The target is bis(5'-nucleosyl)-tetraphosphatase [asymmetrical].

Target sequence: MSKEISAGIIIYRKTREGLKFLLLYHGGGYWNFPKGKIEAEEKSFQTAIREIREETGLGRNDLKFGSYFRTSEKFTFWRKKEKVFKIVIFYLAEALRPQIKISPEHDGYAWFSYKEAMKILSKYKDSQKVLIQAHNFLQGRKSASNIYKDNKPTANIGIK

Starting minibinder sequence: MSKEEKKREKKARRVLKRRLKKAGFTDKEIKILFKKFGTVSDLLKSVGVSASKDDPNYLGLISALPSPIINRIKKALKKIEK

Computed backbone of the complex, before any changes:
Amino acid sequence: MSKEISAGIIIYRKTREGLKFLLLYHGGGYWNFPKGKIEAEEKSFQTAIREIREETGLGRNDLKFGSYFRTSEKFTFWRKKEKVFKIVIFYLAEALRPQIKISPEHDGYAWFSYKEAMKILSKYKDSQKVLIQAHNFLQGRKSASNIYKDNKPTANIGIK
Amino acid sequence: MSKEEKKREKKARRVLKRRLKKAGFTDKEIKILFKKFGTVSDLLKSVGVSASKDDPNYLGLISALPSPIINRIKKALKKIEK
């Protein structure tokens, strides 16, 4: 059994209508978070930053990482006659601007409310679970910071 | 608009119309949407979908618009009809 590891970022914006999450269209009716395979010598966070820049045009300075968030989805599939164990590692970041620069390789994008994104991901239970975790994490911060002038937590993302 | 651009727009409209009729829109409602927004690209942009009409998967995106986007289009139609 082979192992394949990818990394990406769940990207959100705070809007007057609530949280909005970025999903990219990849063809075949498929919408998902930006992500890609970890290349040789890369750590997962390096991959996530590189893939987001490639797929969305958002650079490190366009992303705000708050408290440490790292989750994964895991599944198996068959490739030819070989069983593959797939892991996708996700970080969580706020986009500091709404504009996305899609290269010619990208097909489309939109910002979705949590409820909308859950509907779109309904065929992809592992992606739904990742979104639920991200949303609960953001809601927990919101609940813990229900005191109006709360401070943002100091993030330790533990990456290099 | 060039002859080629008009041809591509006509094809995009046909694909979108088919998707909207599957979702229960009438021919009259679809005419109202096109009258208001002009092009398929402008309609998609109005409901928060960004996509390049030059992308080879553009027609595929239109044909497979997910229900949350269809709901945004329904809301846009209700605003026009008021």
């Amino acid at each position: 059994m082979s192992k394949e590891i990818s990394a990406g970022i769940i990207i959100y914006r705070k809007t007057r209508e609530g949280l909005k999450f970025l999903l990219l269209y990849h063809g075949g009716g498929y919408w998902n978070f930006p992500k890609g395979k970890i290349e040789a010598e890369e750590k997962s966070f390096q991959t996530a930053i590189r893939e987001i820049r490639e797929e969305t045009g958002l650079g490190r300075n366009d992303l705000k990482f708050g408290s440490y968030f790292r989750t994964s989805e895991k599944f198996t599939f068959w490739r030819k006659k070989e069983k593959v164990f797939k892991i996708v590692i996700f970080y969580l970041a706020e986009a500091l601007r709404p504009q996305i620069k899609i290269s010619p390789e990208h097909d489309g994008y939109a910002w979705f409310s949590y409820k909308e994104a859950m509907k779109i991901l309904s065929k992809y239970k592992d992606s739904q679970k990742v979104l639920i975790q991200a949303h609960n994490f953001l809601q927990g911060r919101k609940s813990a910071s229900n005191i109006y002038k709360d401070n943002k937590p100091t993030a330790n993302i533990g990456i290099k | 608009m060039s002859k080629e651009e008009k041809k591509r727009e006509k094809k995009a409209r046909r694909v979108l119309k088919r998707r909207l009729k599957k979702a229960g829109f009438t021919d009259k409602e679809i005419k109202i949407l096109f009258k208001k927004f002009g092009t398929v690209s402008d309609l998609l942009k109005s409901v928060g979908v960004s996509a390049s009409k030059d992308d080879p998967n553009y027609l595929g995106l239109i044909s497979a618009l997910p229900s949350p986007i269809i709901n945004r289009i329904k809301k846009a139609l209700k605003k026009i009809e008021k």

The structures and outcomes described here are all predictions, with no experimental measurements behind them.

## Variant 1: Ala51→Gln and Leu61→Trp

With Ala51→Gln and Leu61→Trp in the starting binder, our first template, the modelled interaction got much weaker. In helix 4, Leu61 had rested against the target's Tyr25, and tryptophan extended that contact to Trp31 and Asp107. However, the binder's Asn57 lost its hydrogen bond and packing with Asp107, suggesting that the large ring crowded it out. Loop position 51 only grazed the target with either side chain.

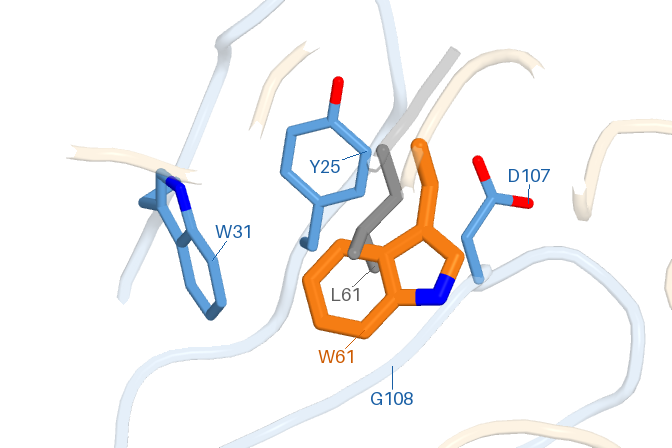
Leu61→Trp near the target's Tyr25, Trp31 and Asp107, with the old side chain in gray, the new one in orange and target residues in blue. Here and below, any dashes link polar atoms that lie close in one sampled model; only those that persist from model to model count as bonds in the text.

## Variant 2: Val49→Ile and Arg72→Tyr

Val49→Ile in a loop and Arg72→Tyr in helix 5 were predicted to be strongly deleterious together. Arg72 had formed a salt bridge with the target's Glu116 and a hydrogen bond to its Trp111 backbone. Uncharged tyrosine cannot replace a salt bridge, a plausible cause, but the variant could not be placed reliably enough to inspect its contacts.

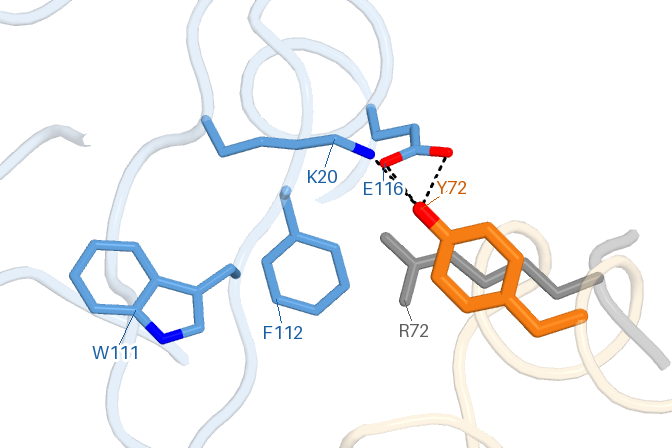
Arg72→Tyr, shown with the target's Lys20, Trp111 and Glu116.

## Variant 3: Leu61→Met and Ser67→Tyr

Pairing Leu61→Met with Ser67→Tyr weakened the modelled interaction. Methionine stayed against the target's Tyr25 and also reached Trp31, while in helix 5, Tyr67 gave up serine's faint contact with the target's Lys119. These small shifts do not readily explain the loss.

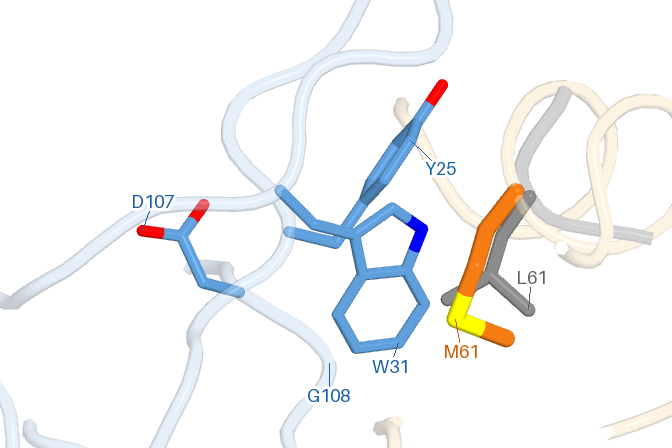
Leu61→Met beside the target's Tyr25, Trp31 and Asp107.

## Variant 4: Val49→Leu and Ser52→Asn

The loop mutations Val49→Leu and Ser52→Asn were predicted to be beneficial, and this variant became the template. Valine had only skimmed the target's Tyr109 and Ala110, whereas the longer leucine settled against its Trp31. Position 52 remained in marginal contact with the target's Asp107. The new hydrophobic packing is a likely explanation, although neither mutation was tested alone.

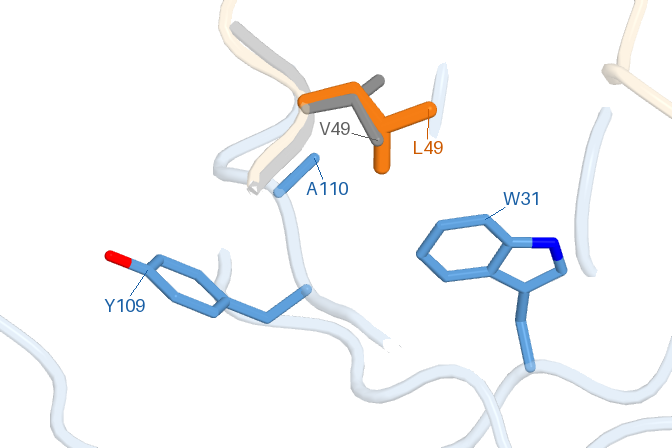
Val49→Leu with the target's Trp31, Tyr109 and Ala110.

## Variant 5: Gly60→Tyr and Asn71→Thr

Gly60→Tyr and Asn71→Thr left the modelled interaction about the same and were not kept. Gly60 in helix 4 had brushed the target's Tyr25, and the new ring lay against its Gly29 instead. In helix 5, Thr71 lost a slight contact with the target's Lys119. Both positions seemed peripheral.

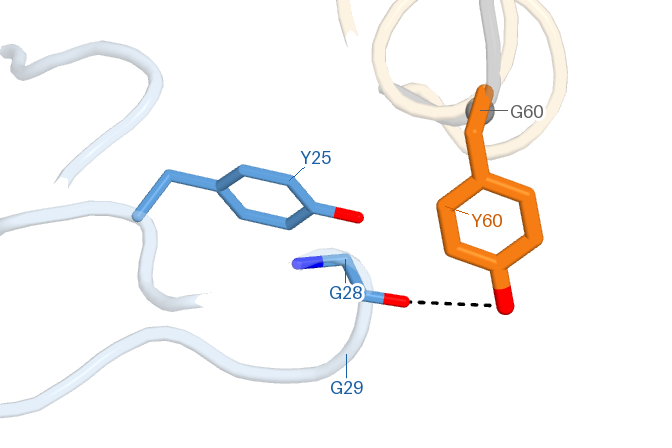
Gly60→Tyr near the target's Tyr25, Gly28 and Gly29.

## Variant 6: Ser50→His and Asp55→Ser

After the loop mutations Ser50→His and Asp55→Ser, the modelled interaction got stronger, and both joined the template. Histidine preserved serine's packing and backbone-to-backbone hydrogen bond with the target's Tyr109. Asp55 had held a negative charge near the target's Asp107, and serine offered a hydrogen bond in its place.

The binder's Asn52 also gained a backbone-to-backbone hydrogen bond with Asp107, and its Asn57 came to rest on the target's Gly27. Relieving the repulsion may have let the loop fit more closely, though histidine's share cannot be separated out.

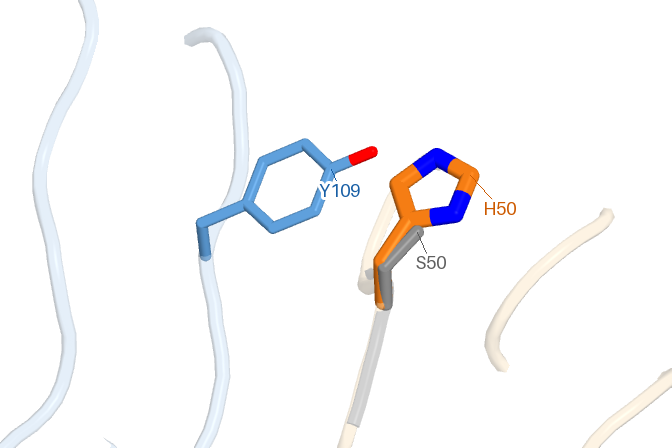
Ser50→His next to the target's Tyr109.

## Variant 7: Asn57→Arg and Leu61→Asn

The combination of Asn57→Arg and Leu61→Asn was predicted to be neutral, so the template stood. Arg57 made a salt bridge to the target's Asp107, replacing asparagine's hydrogen bond and packing. Asn61 added hydrogen bonds to the target's Tyr25 and Asp107, but the binder's Ser55 lost its packing against Asp107. Gains and losses may have cancelled.

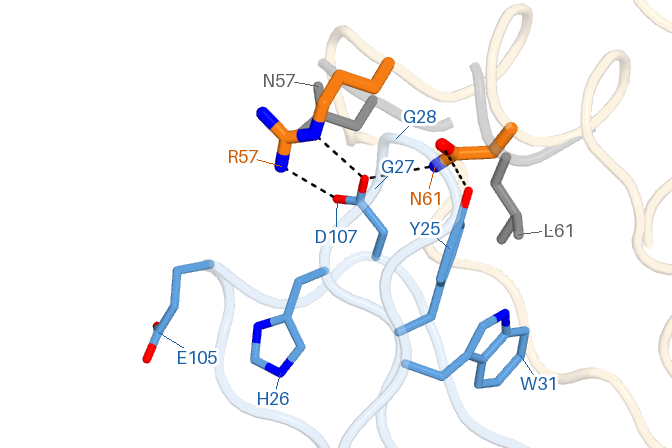
Leu61→Asn and Asn57→Arg around the target's Tyr25, Gly27 and Asp107.

## Variant 8: Leu61→Lys and Arg72→Ala

Leu61→Lys with Arg72→Ala made the modelled interaction far weaker. Lysine kept contact with the target's Tyr25, reached Asp107 and hydrogen-bonded to the His26 backbone. Elsewhere, the binder's Pro68 gained contact with the target's Phe112, while its Asn57 left Gly27. Alanine had no lasting contact, so losing arginine's links to the target's Glu116 and Trp111 probably outweighed the gains.

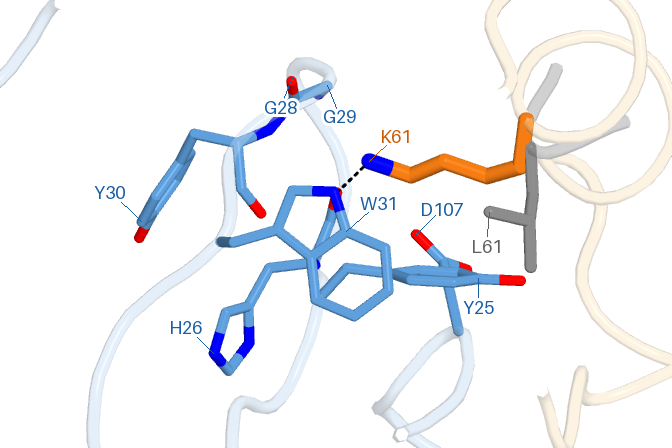
Leu61→Lys among the target's Tyr25, His26 and Asp107.

## Variant 9: Leu49→Asp and Leu61→Phe

For Leu49→Asp and Leu61→Phe, the predicted effect was deleterious. Phenylalanine lay against the target's Trp31 as well as Tyr25, but Asp49 retained only a trace of leucine's contact with Trp31. A carboxylate is a poor partner for an aromatic face, which may account for the decline.

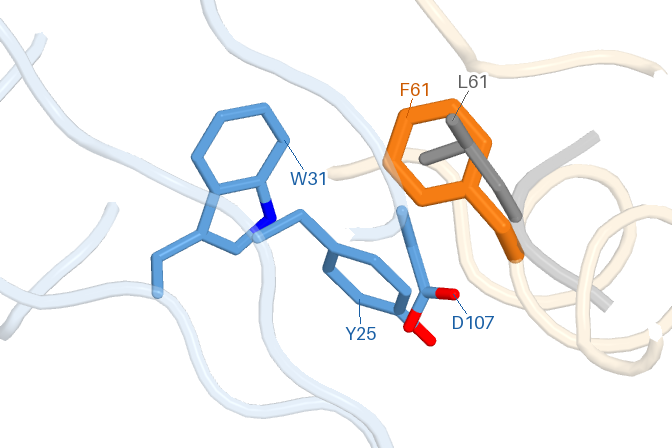
Leu61→Phe with the target's Tyr25, Trp31 and Asp107.

## Variant 10: Ser67→Glu and Lys82→Ser

Ser67→Glu and Lys82→Ser were predicted to be neutral and were set aside. Glutamate turned a glancing contact with the target's Lys119 into a salt bridge, while the binder's terminal position 82 had no stable contact before or after. Surface salt bridges compete with water and often add little, as may have happened here.

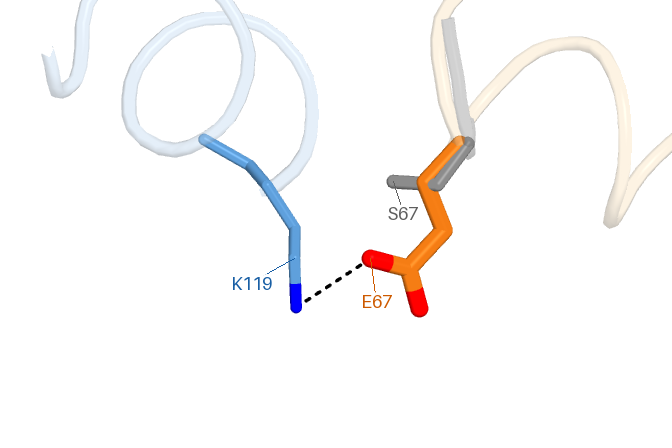
Ser67→Glu beside the target's Lys119.

## Variant 11: Ser2→Thr and Leu61→Asn

With Ser2→Thr and Leu61→Asn, the modelled interaction was essentially unchanged, and the template stayed. Position 2 remained outside the interface. Asn61 kept leucine's contact with the target's Tyr25 and hydrogen-bonded to Asp107 and the Gly28 backbone. On the binder, Leu49 gained contact with Tyr25, but Ser55 and Asn57 each lost some packing, suggesting an even trade.

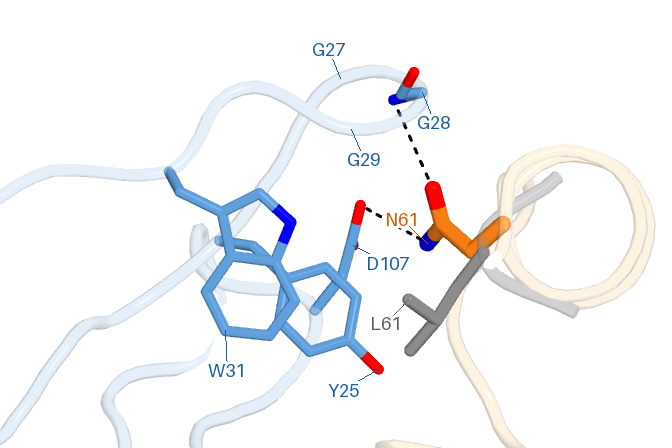
Leu61→Asn near the target's Tyr25, Gly28 and Asp107.

## Variant 12: Ser46→Ala and Leu61→Asn

Combining Ser46→Ala with Leu61→Asn also gave a neutral prediction, and neither was retained. Position 46 in helix 3 did not engage the target in either form. Asn61 hydrogen-bonded to the target's Asp107 and the backbones of Gly28 and Gly29, with the same neighbouring shifts as in variant 11. Those bonds may only have repaid the lost packing and the cost of shedding water.

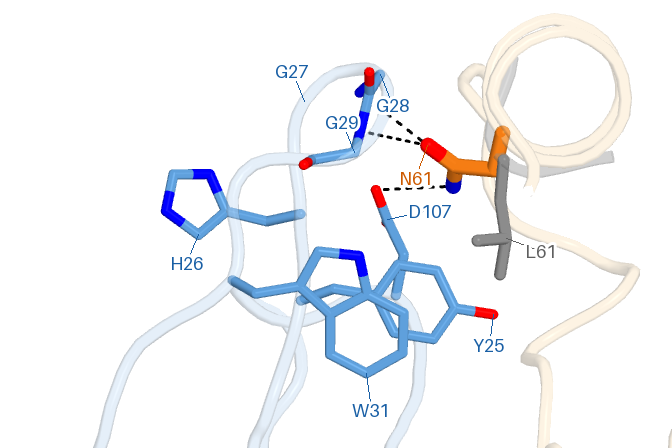
Leu61→Asn with the target's Tyr25, Gly28, Gly29 and Asp107.

## Variant 13: Leu49→Lys and Arg72→Phe

Together, Leu49→Lys and Arg72→Phe were predicted to be severely deleterious. No dependable bound structure emerged, so any explanation rests on the old contacts. Lysine put a charge where leucine had met the target's Trp31, and phenylalanine removed the group that had bonded to its Glu116 and Trp111. Either could have contributed.

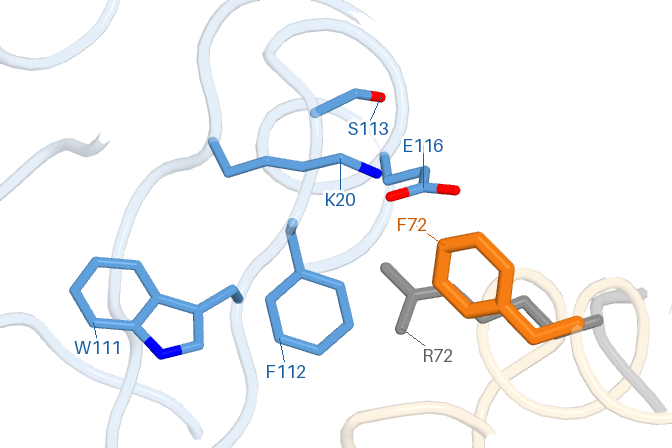
Arg72→Phe, shown with the target's Lys20, Trp111 and Glu116.

## Variant 14: Gly48→Tyr and His50→Phe

When the loop carried Gly48→Tyr and His50→Phe, the modelled interaction got weaker. Tyr48 remained as marginal as glycine, and Phe50 kept the backbone bond and packing with the target's Tyr109. Farther away, the binder's Pro66 lost contact with the target's Trp31. Replacing a flexible glycine may have strained the loop, but the local contacts gave no clear cause.

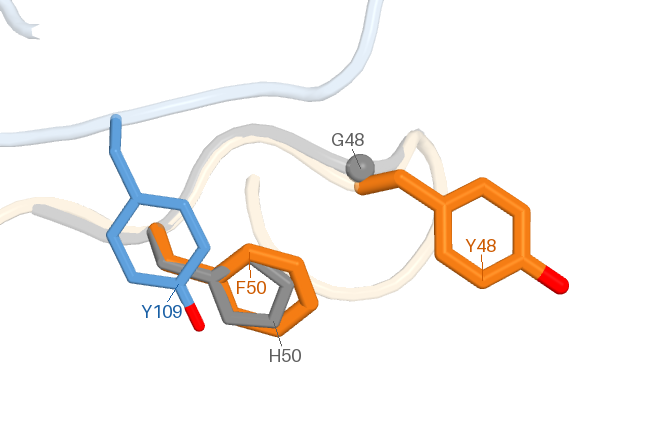
His50→Phe and Gly48→Tyr near the target's Tyr109.

## Variant 15: Pro68→Gly and Arg72→Met

Pro68→Gly and Arg72→Met, both in helix 5, sharply weakened the modelled interaction. Proline had nestled against the target's Glu116, Lys119 and Ile120, whereas glycine offered only a backbone hydrogen bond to Glu116. Methionine merely brushed the target's Lys20 and Trp111, with none of arginine's polar bonds. A new contact between the binder's Leu61 and the target's Trp31 apparently could not compensate.

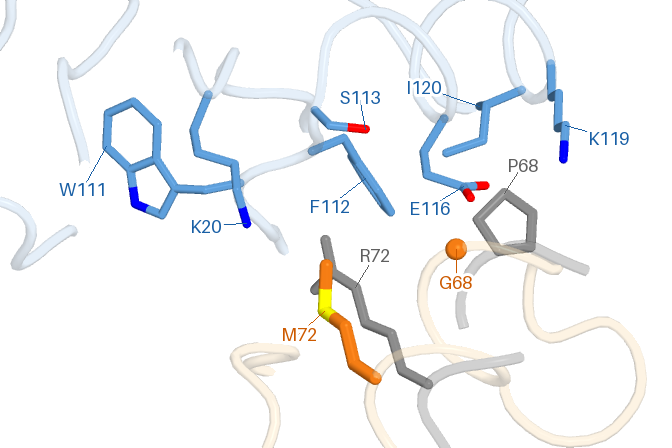
Arg72→Met and Pro68→Gly with the target's Trp111, Glu116, Lys119 and Ile120.

## Variant 16: Asn57→His and Pro68→Phe

Asn57→His plus Pro68→Phe was predicted to be highly deleterious. Histidine reproduced asparagine's contacts with the target's Gly27 and Asp107. Phe68 kept the target's Glu116 but exchanged Lys119 and Ile120 for Phe112. Meanwhile, the binder's Pro66 and Ile69 lost their respective contacts with Trp31 and Phe112, suggesting that the bulky ring unseated its neighbours.

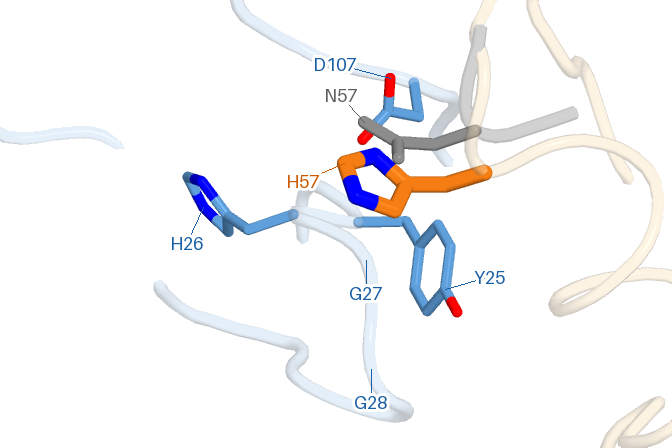
Asn57→His beside the target's Gly27 and Asp107.

## Variant 17: Asn57→Phe and Leu61→Asn

Asn57→Phe and Leu61→Asn made little difference to the modelled interaction and were not adopted. Phe57 still lay against the target's Gly27 but lost its hold on Asp107. Asn61 hydrogen-bonded to that aspartate and to the target's Gly28 and Gly29 backbones, perhaps making up the loss, while the binder's Leu49 again reached Tyr25.

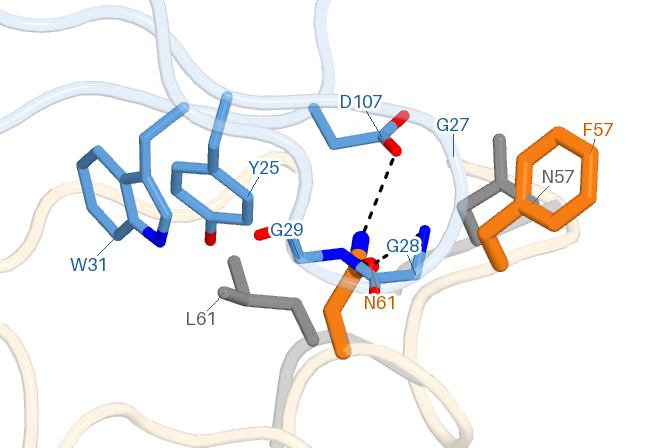
Leu61→Asn and Asn57→Phe around the target's Tyr25, Gly27, Gly28, Gly29 and Asp107.

## What the predictions favor

The best design was variant 6, carrying Val49→Leu, Ser50→His, Ser52→Asn and Asp55→Ser. Its modelled interaction was much stronger than the starting binder's, and its interface was predicted with confidence.

Final sequence: MSKEEKKREKKARRVLKRRLKKAGFTDKEIKILFKKFGTVSDLLKSVGLHANKDSPNYLGLISALPSPIINRIKKALKKIEK

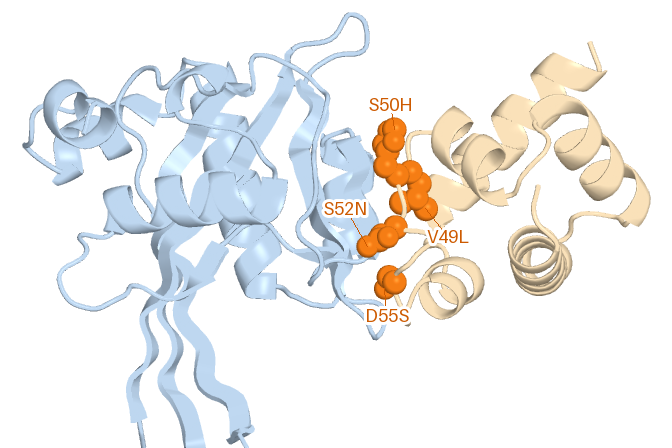
The final complex, with the target in pale blue, the binder in pale orange and side chains that differ from the start as orange spheres.

Along the target's strand from Asp107 to Tyr109, the predictions favored a binder loop that paired backbones through positions 50 and 52, with neutral hydrogen-bond donors such as Ser55 and Asn57 facing Asp107. The target's Trp31 and Tyr25 suited the leucines at binder positions 49 and 61. Asparagine was tolerated at 61, whereas variants with tryptophan, phenylalanine, methionine or lysine there fared worse, always alongside another mutation.

Around the target's Phe112 and its helix from Glu116 to Ile120, the predictions favored compact nonpolar packing from the binder's Pro66, Pro68 and Ile69. They also favored Arg72 linking the target's Glu116 and Trp111 backbone, despite the positive charge of nearby Lys20. Every variant that replaced Pro68 or Arg72 fared far worse, although neither was changed alone.

The modelled results argue for preserving those anchors and avoiding a negative charge beside the target's Asp107, a charge at binder position 49, or extra bulk that costs existing contacts.